# Substitutions in a nanobody against a rhodanese domain-containing protein

The target was a rhodanese domain-containing protein from Alphaproteobacteria.

Target sequence: MDCVWLNSNLHNANVRIFDCSTFLNYTDDHPTKPYDVVSGFSEYKKAHIPNSAFLDLQNSFSKKGSAYSFTLPELTELAVAFQHEGVGNNCHVILYSRNGIQWATRFWWMLYVVGYKKVSILNGGFQEWLNLGLQQRLK

Starting nanobody (numbered sequentially, not by an antibody scheme): EVQLVESGGGLVQPGGSLRLSCAASGGTISNSFMGWFRQAPGKEREFVAAIDVEFGGTAYADSVKGRFTISADNSKNTAYLQMNSLKPEDTAVYYCAKARIDGGADWGQGTLVTVSS

Here is the predicted structure of the unmutated complex.
């Protein structure tokens, strides 16, 4: 899905837009996996695509108590979490990220796993949105 | 576009084991989800297992938990599904899938698993 199409559909009631961003702060004291997970919510609050909401991967869409970051929760829990965010009713879900496509792709997979297939990823993410000078919601 | 080729399907008796392989080419699996799905005759394709190759997390359908194990080997660019304690209900064509960068999934051709006495 491209940014120009999405800009023309910002007010389409059948479109749901989500910021999927997560940030990792890597450390040098463990060469394989030491990192801190930082929610993208503070960046979302500063600026985001109009009518988009935020999906918090670690805090809302990951299995609690896992030894691994970002472990998938039970599938019924995952489906309920998406329903709580307004996913359903044949809406076309648009996913974007600000710091790498892999965060949007991860949510795409999670939706696919629970059987929700009306999902697209925004080409170029938030950076391309900004590069094209498209409108944004501030604070 | 990533090409996925499944192998390892076959005929096995109830209680037996099989290991499926999904070899990828045209792209790496190291930064993506890999998954297994299955389709029995007259049924829709259903989720079986997924692995986050980058971070190691896994998920399983309730019907296969404790019996099936998904894994990945980055050096061979291959995902695996170890299937133990097989039941007749596990009979299906098994498809490997990889999430695409732009949305959607790349699918393999499928490999048939038949569990029958």
């Amino acid at each position: 899905m491209d940014c120009v199409w999405l800009n023309s559909n910002l007010h389409n009631a059948n479109v749901r837009i989500f910021d999927c961003s997560t940030f990792l702060n890597y450390t040098d004291d463990h060469p394989t996996k030491p990192y801190d997970v930082v929610s993208g919510f503070s960046e979302y609050k500063k600026a985001h695509i109009p009518n988009s909401a935020f999906l918090d991967l670690q805090n809302s869409f990951s299995k609690k108590g896992s030894a691994y970051s970002f472990t998938l929760p039970e599938l019924t829990e995952l489906a309920v979490a998406f329903q709580h965010e307004g996913v359903g009713n044949n809406c076309h879900v648009i996913l974007y990220s600000r710091n790498g496509i892999q965060w949007a792709t991860r949510f795409w997979w999670m939706l696919y796993v629970v059987g929700y297939k009306k999902v697209s990823i925004l080409n170029g993410g938030f950076q391309e949105w900004l590069n094209l000078g498209l409108q944004q919601r501030l604070k | 576009e990533v090409q996925l080729v499944e192998s390892g399907g076959g005929l096995v008796q109830p209680g037996g084991s099989l290991r499926l392989s999904c070899a990828a080419s045209g792209g790496t699996i190291s930064n993506s989800f890999m998954g297994w799905f299955r389709q029995a005759p007259g049924k829709e394709r259903e989720f079986v297992a997924a692995i986050d190759v980058e971070f190691g997390g896994t998920a399983y359908a309730d019907s296969v938990k404790g019996r099936f194990t998904i894994s990945a080997d980055n050096s061979k660019n291959t995902a695996y599904l170890q299937m133990n304690s097989l039941k007749p209900e596990d009979t299906a064509v098994y498809y490997c899938a990889k999430a695409r960068i732009d949305g959607g999934a790349d699918w393999g051709q499928g490999t048939l698993v038949t569990v029958s006495s």

All structures and binding changes here were predicted by computation, and none was measured.

1. The first substitution was I101E in CDR3, where the binder's isoleucine lay against the target's own Ile101 and made a backbone hydrogen bond to target Thr105. The variant showed essentially unchanged predicted binding, so the starting sequence remained the working design. Glutamate kept both interactions, probably because its methylenes can supply some packing and the hydrogen bond needs no particular side chain.

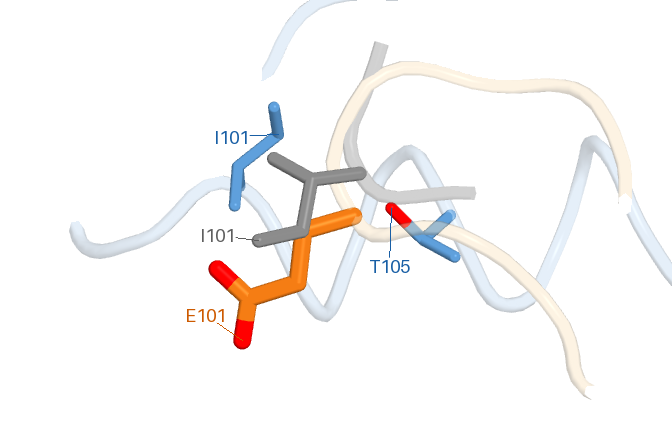
I101E beside target Ile101 and Thr105, with the old side chain gray, the new one orange and target residues blue. Throughout, dashed lines are the polar contacts of just the one model drawn; the discussion ignores those that don't recur across predictions.

2. Next came F33Y, I101L and D102A. In CDR1, Phe33 rested on target Arg106 and Trp109; in CDR3, Ile101 met target Ile101 and Thr105, and Asp102 grazed target Ile101, Ile121 and Asn123. The short version: much better predicted binding, and all three entered the working design. Tyr33 added packing on target Thr105, Leu101 preserved the old interactions, and Ala102 still brushed the two isoleucines. Fuller packing or removing a charge near hydrophobic residues may have helped, but no substitution was isolated.

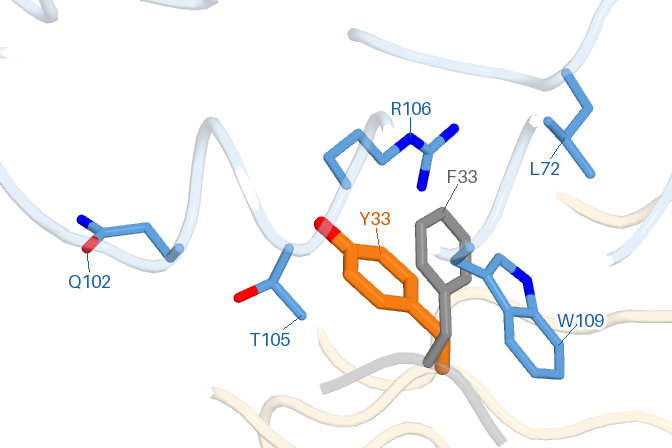
F33Y with target Leu72, Gln102, Thr105, Arg106 and Trp109.

3. F55D replaced a CDR2 ring that sat against target Tyr35 and Phe70. If I had to sum up the prediction in a word, it'd be worse, and by a lot. The variant could not be placed reliably on the target and was dropped. A short, charged side chain presumably made a poor partner for this aromatic patch.

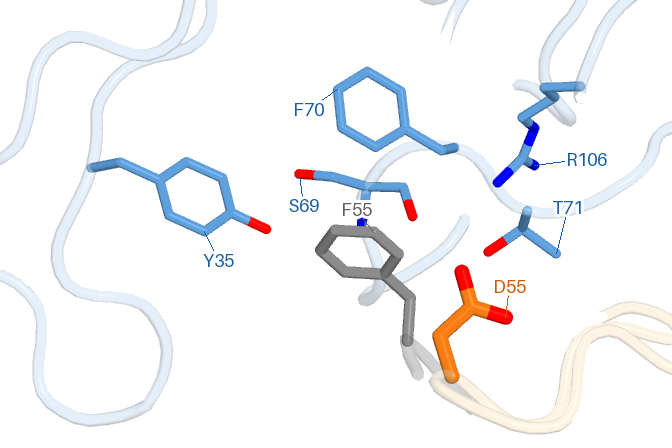
F55D with target Tyr35, Phe70 and Arg106.

4. L101V and A105G shortened two CDR3 residues: Leu101 contacted target Ile101 and Thr105, while Ala105 just reached target Trp108. The variant showed sharply reduced predicted binding and was set aside. Neither new residue held a steady contact, and binder Tyr33 left target Thr105. Loosening CDR3 apparently outweighed gains elsewhere, including a salt bridge from binder Glu54 to target Arg106.

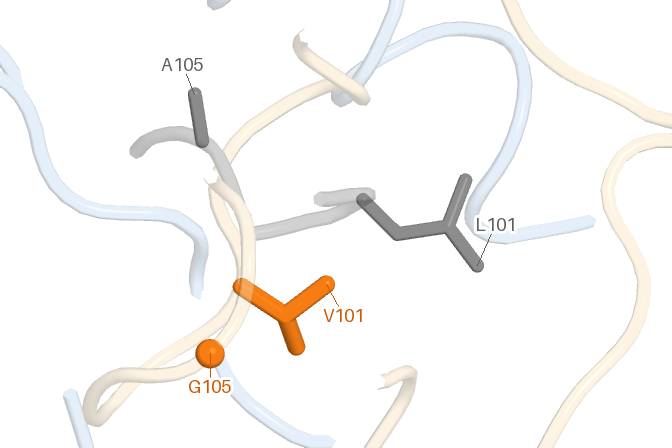
L101V and A105G, with the old binder laid onto the new pose.

5. Y33N, L101S and A102V changed the ring against target Thr105, Arg106 and Trp109, the leucine against target Ile101, and the alanine near target Ile101 and Ile121. In short, binding was expected to be far worse, and the working design stood. No dependable bound arrangement emerged. Trading two large packing residues for small polar ones was a plausible cause, though the valine could also have contributed.

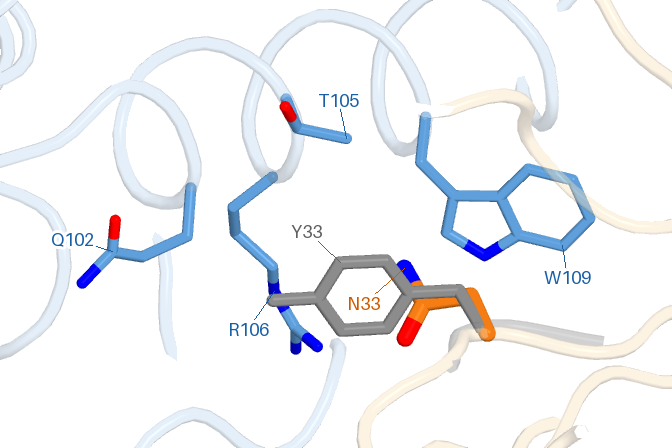
Y33N laid onto the earlier design's pose, with target Gln102, Thr105, Arg106 and Trp109.

6. A59V was paired with G103S. Ala59 in CDR2 leaned on target Leu72, and Gly103 in CDR3 skimmed target Trp108 and Ile121. In a word, the prediction was worse, by a wide margin, so neither was kept. The model gave no trustworthy complex to inspect. One or both sites may have lacked room for a larger residue.

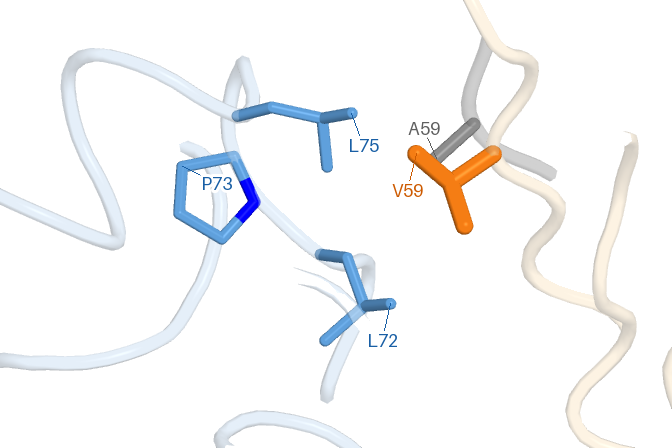
A59V with target Leu72, Pro73 and Leu75.

7. G56A and G57Y replaced adjacent CDR2 glycines, both lightly touching target Tyr68, with Gly57 also near target Thr71. The variant showed greatly reduced modelled binding and was discarded. Its placement on the target was uncertain. Glycine allows backbone angles that other residues resist, and this loop may have depended on them.

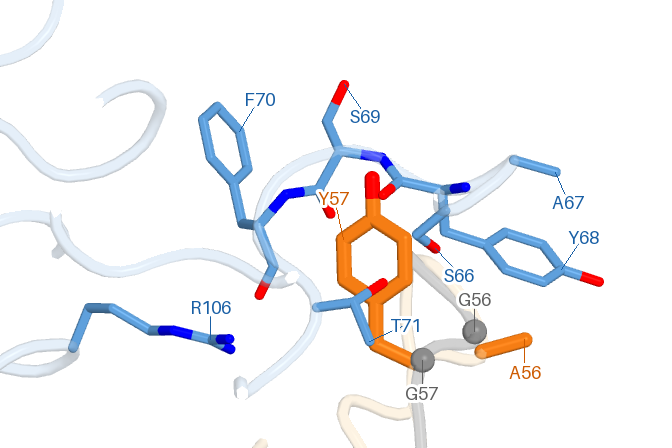
G56A and G57Y laid onto the earlier design's pose, with target Tyr68, Phe70, Thr71 and Arg106.

8. A105V enlarged the CDR3 alanine that only grazed target Trp108. The short version for A105V: better predicted binding, and it joined the working design. Val105 nestled against target Trp108 and Tyr112, so its extra methyl groups likely covered aromatic surface that alanine left open. Elsewhere, target Arg106 gained a hydrogen bond from binder Tyr33, a salt bridge from Glu54 and packing from Phe55, although Tyr33 lost target Thr105.

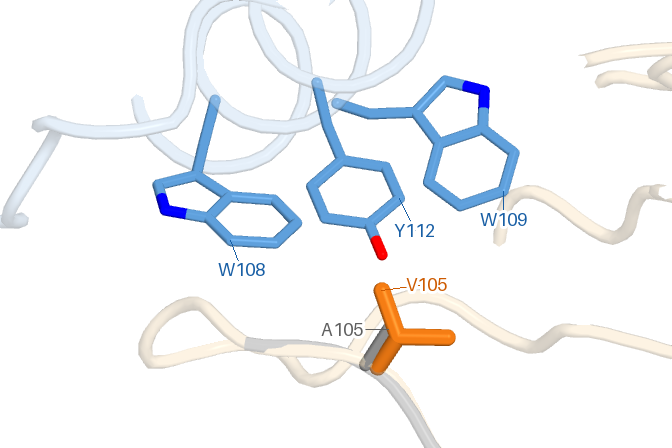
A105V with target Trp108, Trp109 and Tyr112.

9. N31T altered a CDR1 residue with no consistent target contact. If I had to sum up its computed effect in a word, it'd be neutral, and Asn31 stayed. Threonine found no steady partner either, which probably explained the indifference.

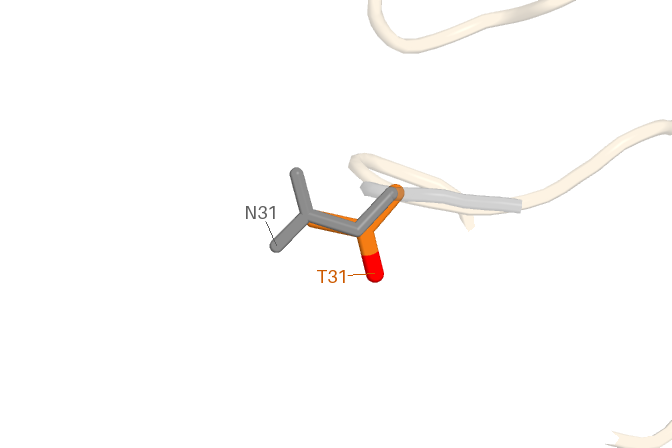
N31T, with no target residue close enough to draw.

10. F55L, G104S and V105L came together. Phe55 lay against target Leu24, Tyr35, Phe70 and Arg106; in CDR3, Gly104 brushed target Trp108 and Val105 covered target Trp108 and Tyr112. The variant showed reduced predicted binding and was not adopted. Leu55 retained only target Phe70, Ser104 remained marginal, and Leu105 added target Trp109. Target Arg106 also lost its polar links to binder Tyr33 and Glu54. The losses around CDR2 seemed to outweigh the added CDR3 packing.

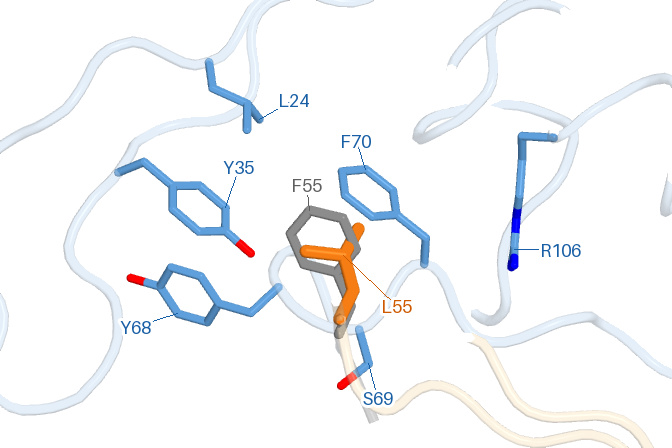
F55L with target Leu24, Tyr35, Phe70 and Arg106.

11. M34W, G56Y and G57W put aromatics at lightly engaged sites: Met34 in CDR1 near target Trp109, and the CDR2 glycines near target Tyr68 and Thr71. Briefly, binding was predicted to be worse, so none was retained. Trp34 remained peripheral, while Tyr56 settled on target Tyr68 and Trp57 on target Thr71, Leu72, Arg106 and Trp109. The bulk may have displaced better interactions, since binder Phe55 lost target Tyr35, and binder Tyr33 and Glu54 lost their polar links to target Arg106.

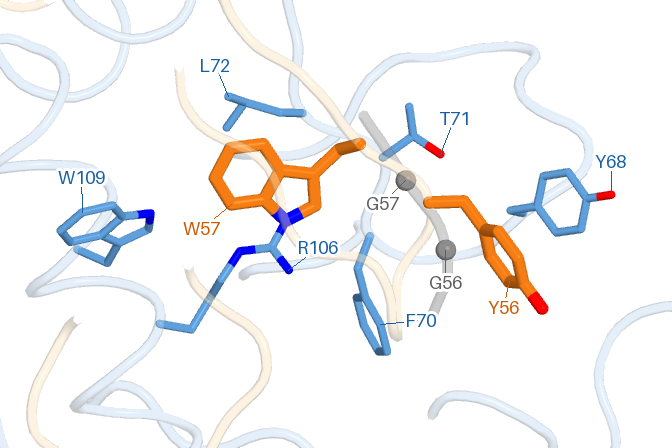
G56Y and G57W with target Tyr68, Thr71, Leu72, Arg106 and Trp109.

12. Y33L was combined with A59G. Tyr33 hydrogen-bonded to target Arg106 and lay against it and Trp109, while Ala59 rested on target Leu72. My one word for the prediction would be better, and greatly so; both went into the working design. Leu33 gave up the hydrogen bond but packed against target Thr105, Arg106 and Trp109, and Gly59 only skimmed target Leu72. Leucine may have fitted the helix more closely, or glycine may have relieved crowding, but the contacts did not explain so large a gain.

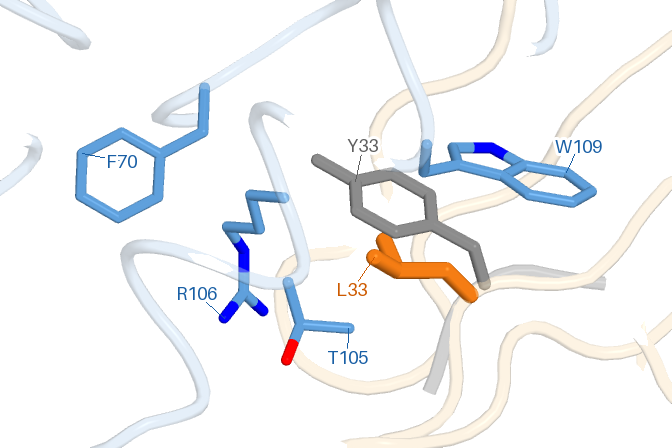
Y33L with target Phe70, Thr105, Arg106 and Trp109.

13. F55L was then made alone, with Phe55 now contacting target Leu24, Tyr35, Phe70, Trp103 and Arg106. The variant showed reduced computed binding, so phenylalanine stayed. Leu55 lost target Leu24 and Trp103, and a new backbone hydrogen bond between binder Thr58 and target Leu72 did not compensate. The pocket appeared to favor the reach and flat face of a ring over hydrophobicity alone.

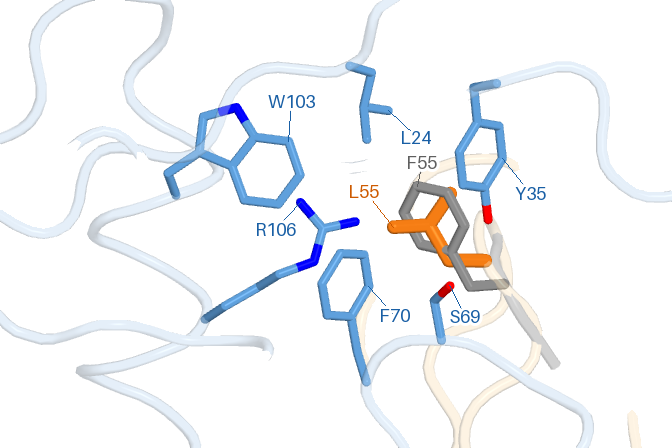
F55L with target Leu24, Tyr35, Phe70, Trp103 and Arg106.

14. G59P replaced the CDR2 glycine that brushed target Leu72. The short version for G59P: much worse expected binding, and Gly59 was retained. Proline packed against target Leu72, Glu74 and Leu75, and CDR2 gained backbone hydrogen bonds. However, binder Leu33 lost target Thr105, binder Phe55 lost target Leu24, and binder Glu54 lost its salt bridge. The rigid ring probably shifted the loop at the expense of more valuable contacts.

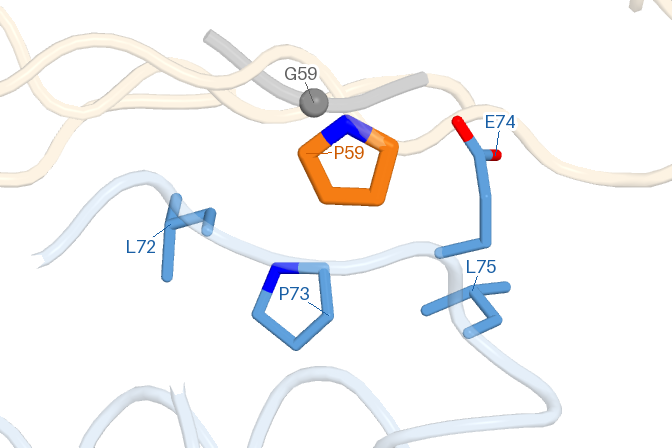
G59P with target Leu72, Pro73, Glu74 and Leu75.

15. A102Y enlarged the CDR3 alanine at the fringe of target Ile101 and Ile121. In a word, the predicted effect was neutral, and the working design kept alanine. Tyr102 rested on target Ile101 without evident benefit, suggesting an edge position with room to spare.

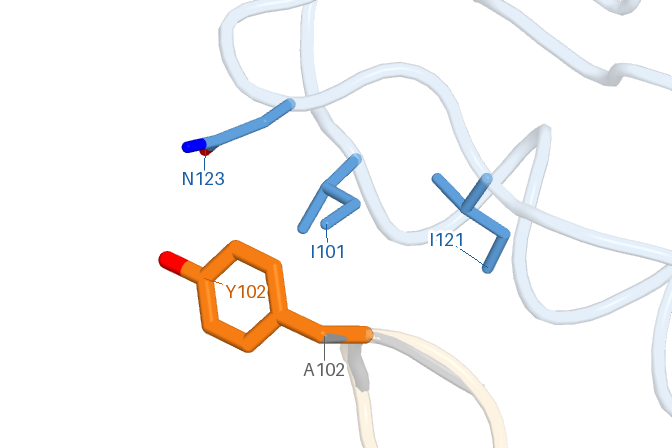
A102Y with target Ile101, Ile121 and Asn123.

16. G56E and G103L replaced the CDR2 glycine near target Tyr68 and the CDR3 glycine near target Trp108 and Ile121. The variant showed far weaker predicted binding and was dropped. Both new side chains packed against those neighbors, but binder Leu33 lost target Thr105, and target Arg106 lost binder Glu54 and Phe55. Added bulk at either site may have pushed the central contacts apart.

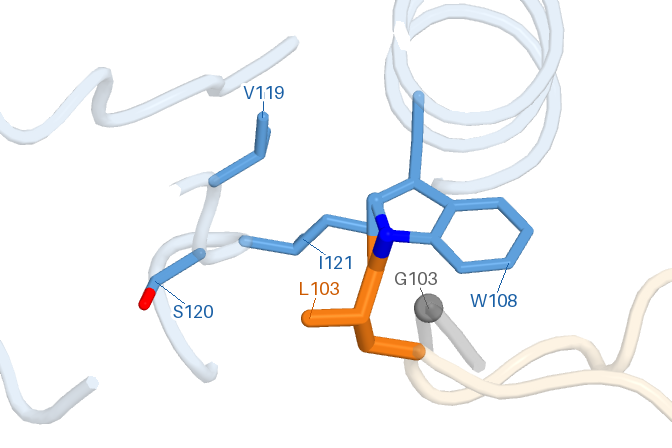
G103L with target Trp108, Val119, Ser120 and Ile121.

The best design was variant 12, carrying F33L, A59G, I101L, D102A and A105V relative to the start. It was predicted to bind far better than the starting nanobody, with a confidently modelled interface.

Final sequence: EVQLVESGGGLVQPGGSLRLSCAASGGTISNSLMGWFRQAPGKEREFVAAIDVEFGGTGYADSVKGRFTISADNSKNTAYLQMNSLKPEDTAVYYCAKARLAGGVDWGQGTLVTVSS

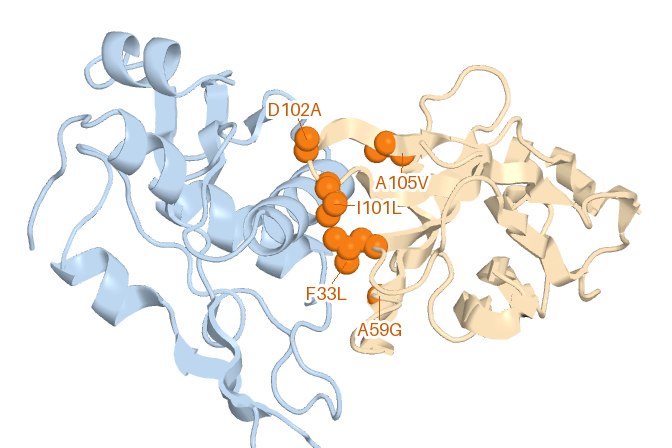
The whole final complex, with the target pale blue, the binder pale orange and side chains that differ from the start as orange spheres.

Overall, the predictions favored moderately sized hydrophobic residues along the target's helical face: binder Leu33 against target Thr105, Arg106 and Trp109, binder Leu101 against target Ile101, and binder Val105 against target Trp108 and Tyr112. Only the valine's benefit was isolated. They also favored an aromatic ring at binder position 55, filling the pocket of target Leu24, Tyr35, Phe70 and Trp103. In the best model, the binder's acidic Asp52 and Glu54 paired with target Arg106, while framework Phe37, Phe47 and Trp107 extended the hydrophobic surface.

The predictions went against replacing Phe55 with leucine or aspartate, trimming binder positions 101 and 105 together, and putting proline at 59, where the best design had glycine. Every variant that replaced binder Gly56, Gly57 or Gly103 also fared worse, though always with other substitutions present. Extra packing generally failed to pay when it came at the cost of the contacts around binder Phe55 and target Arg106.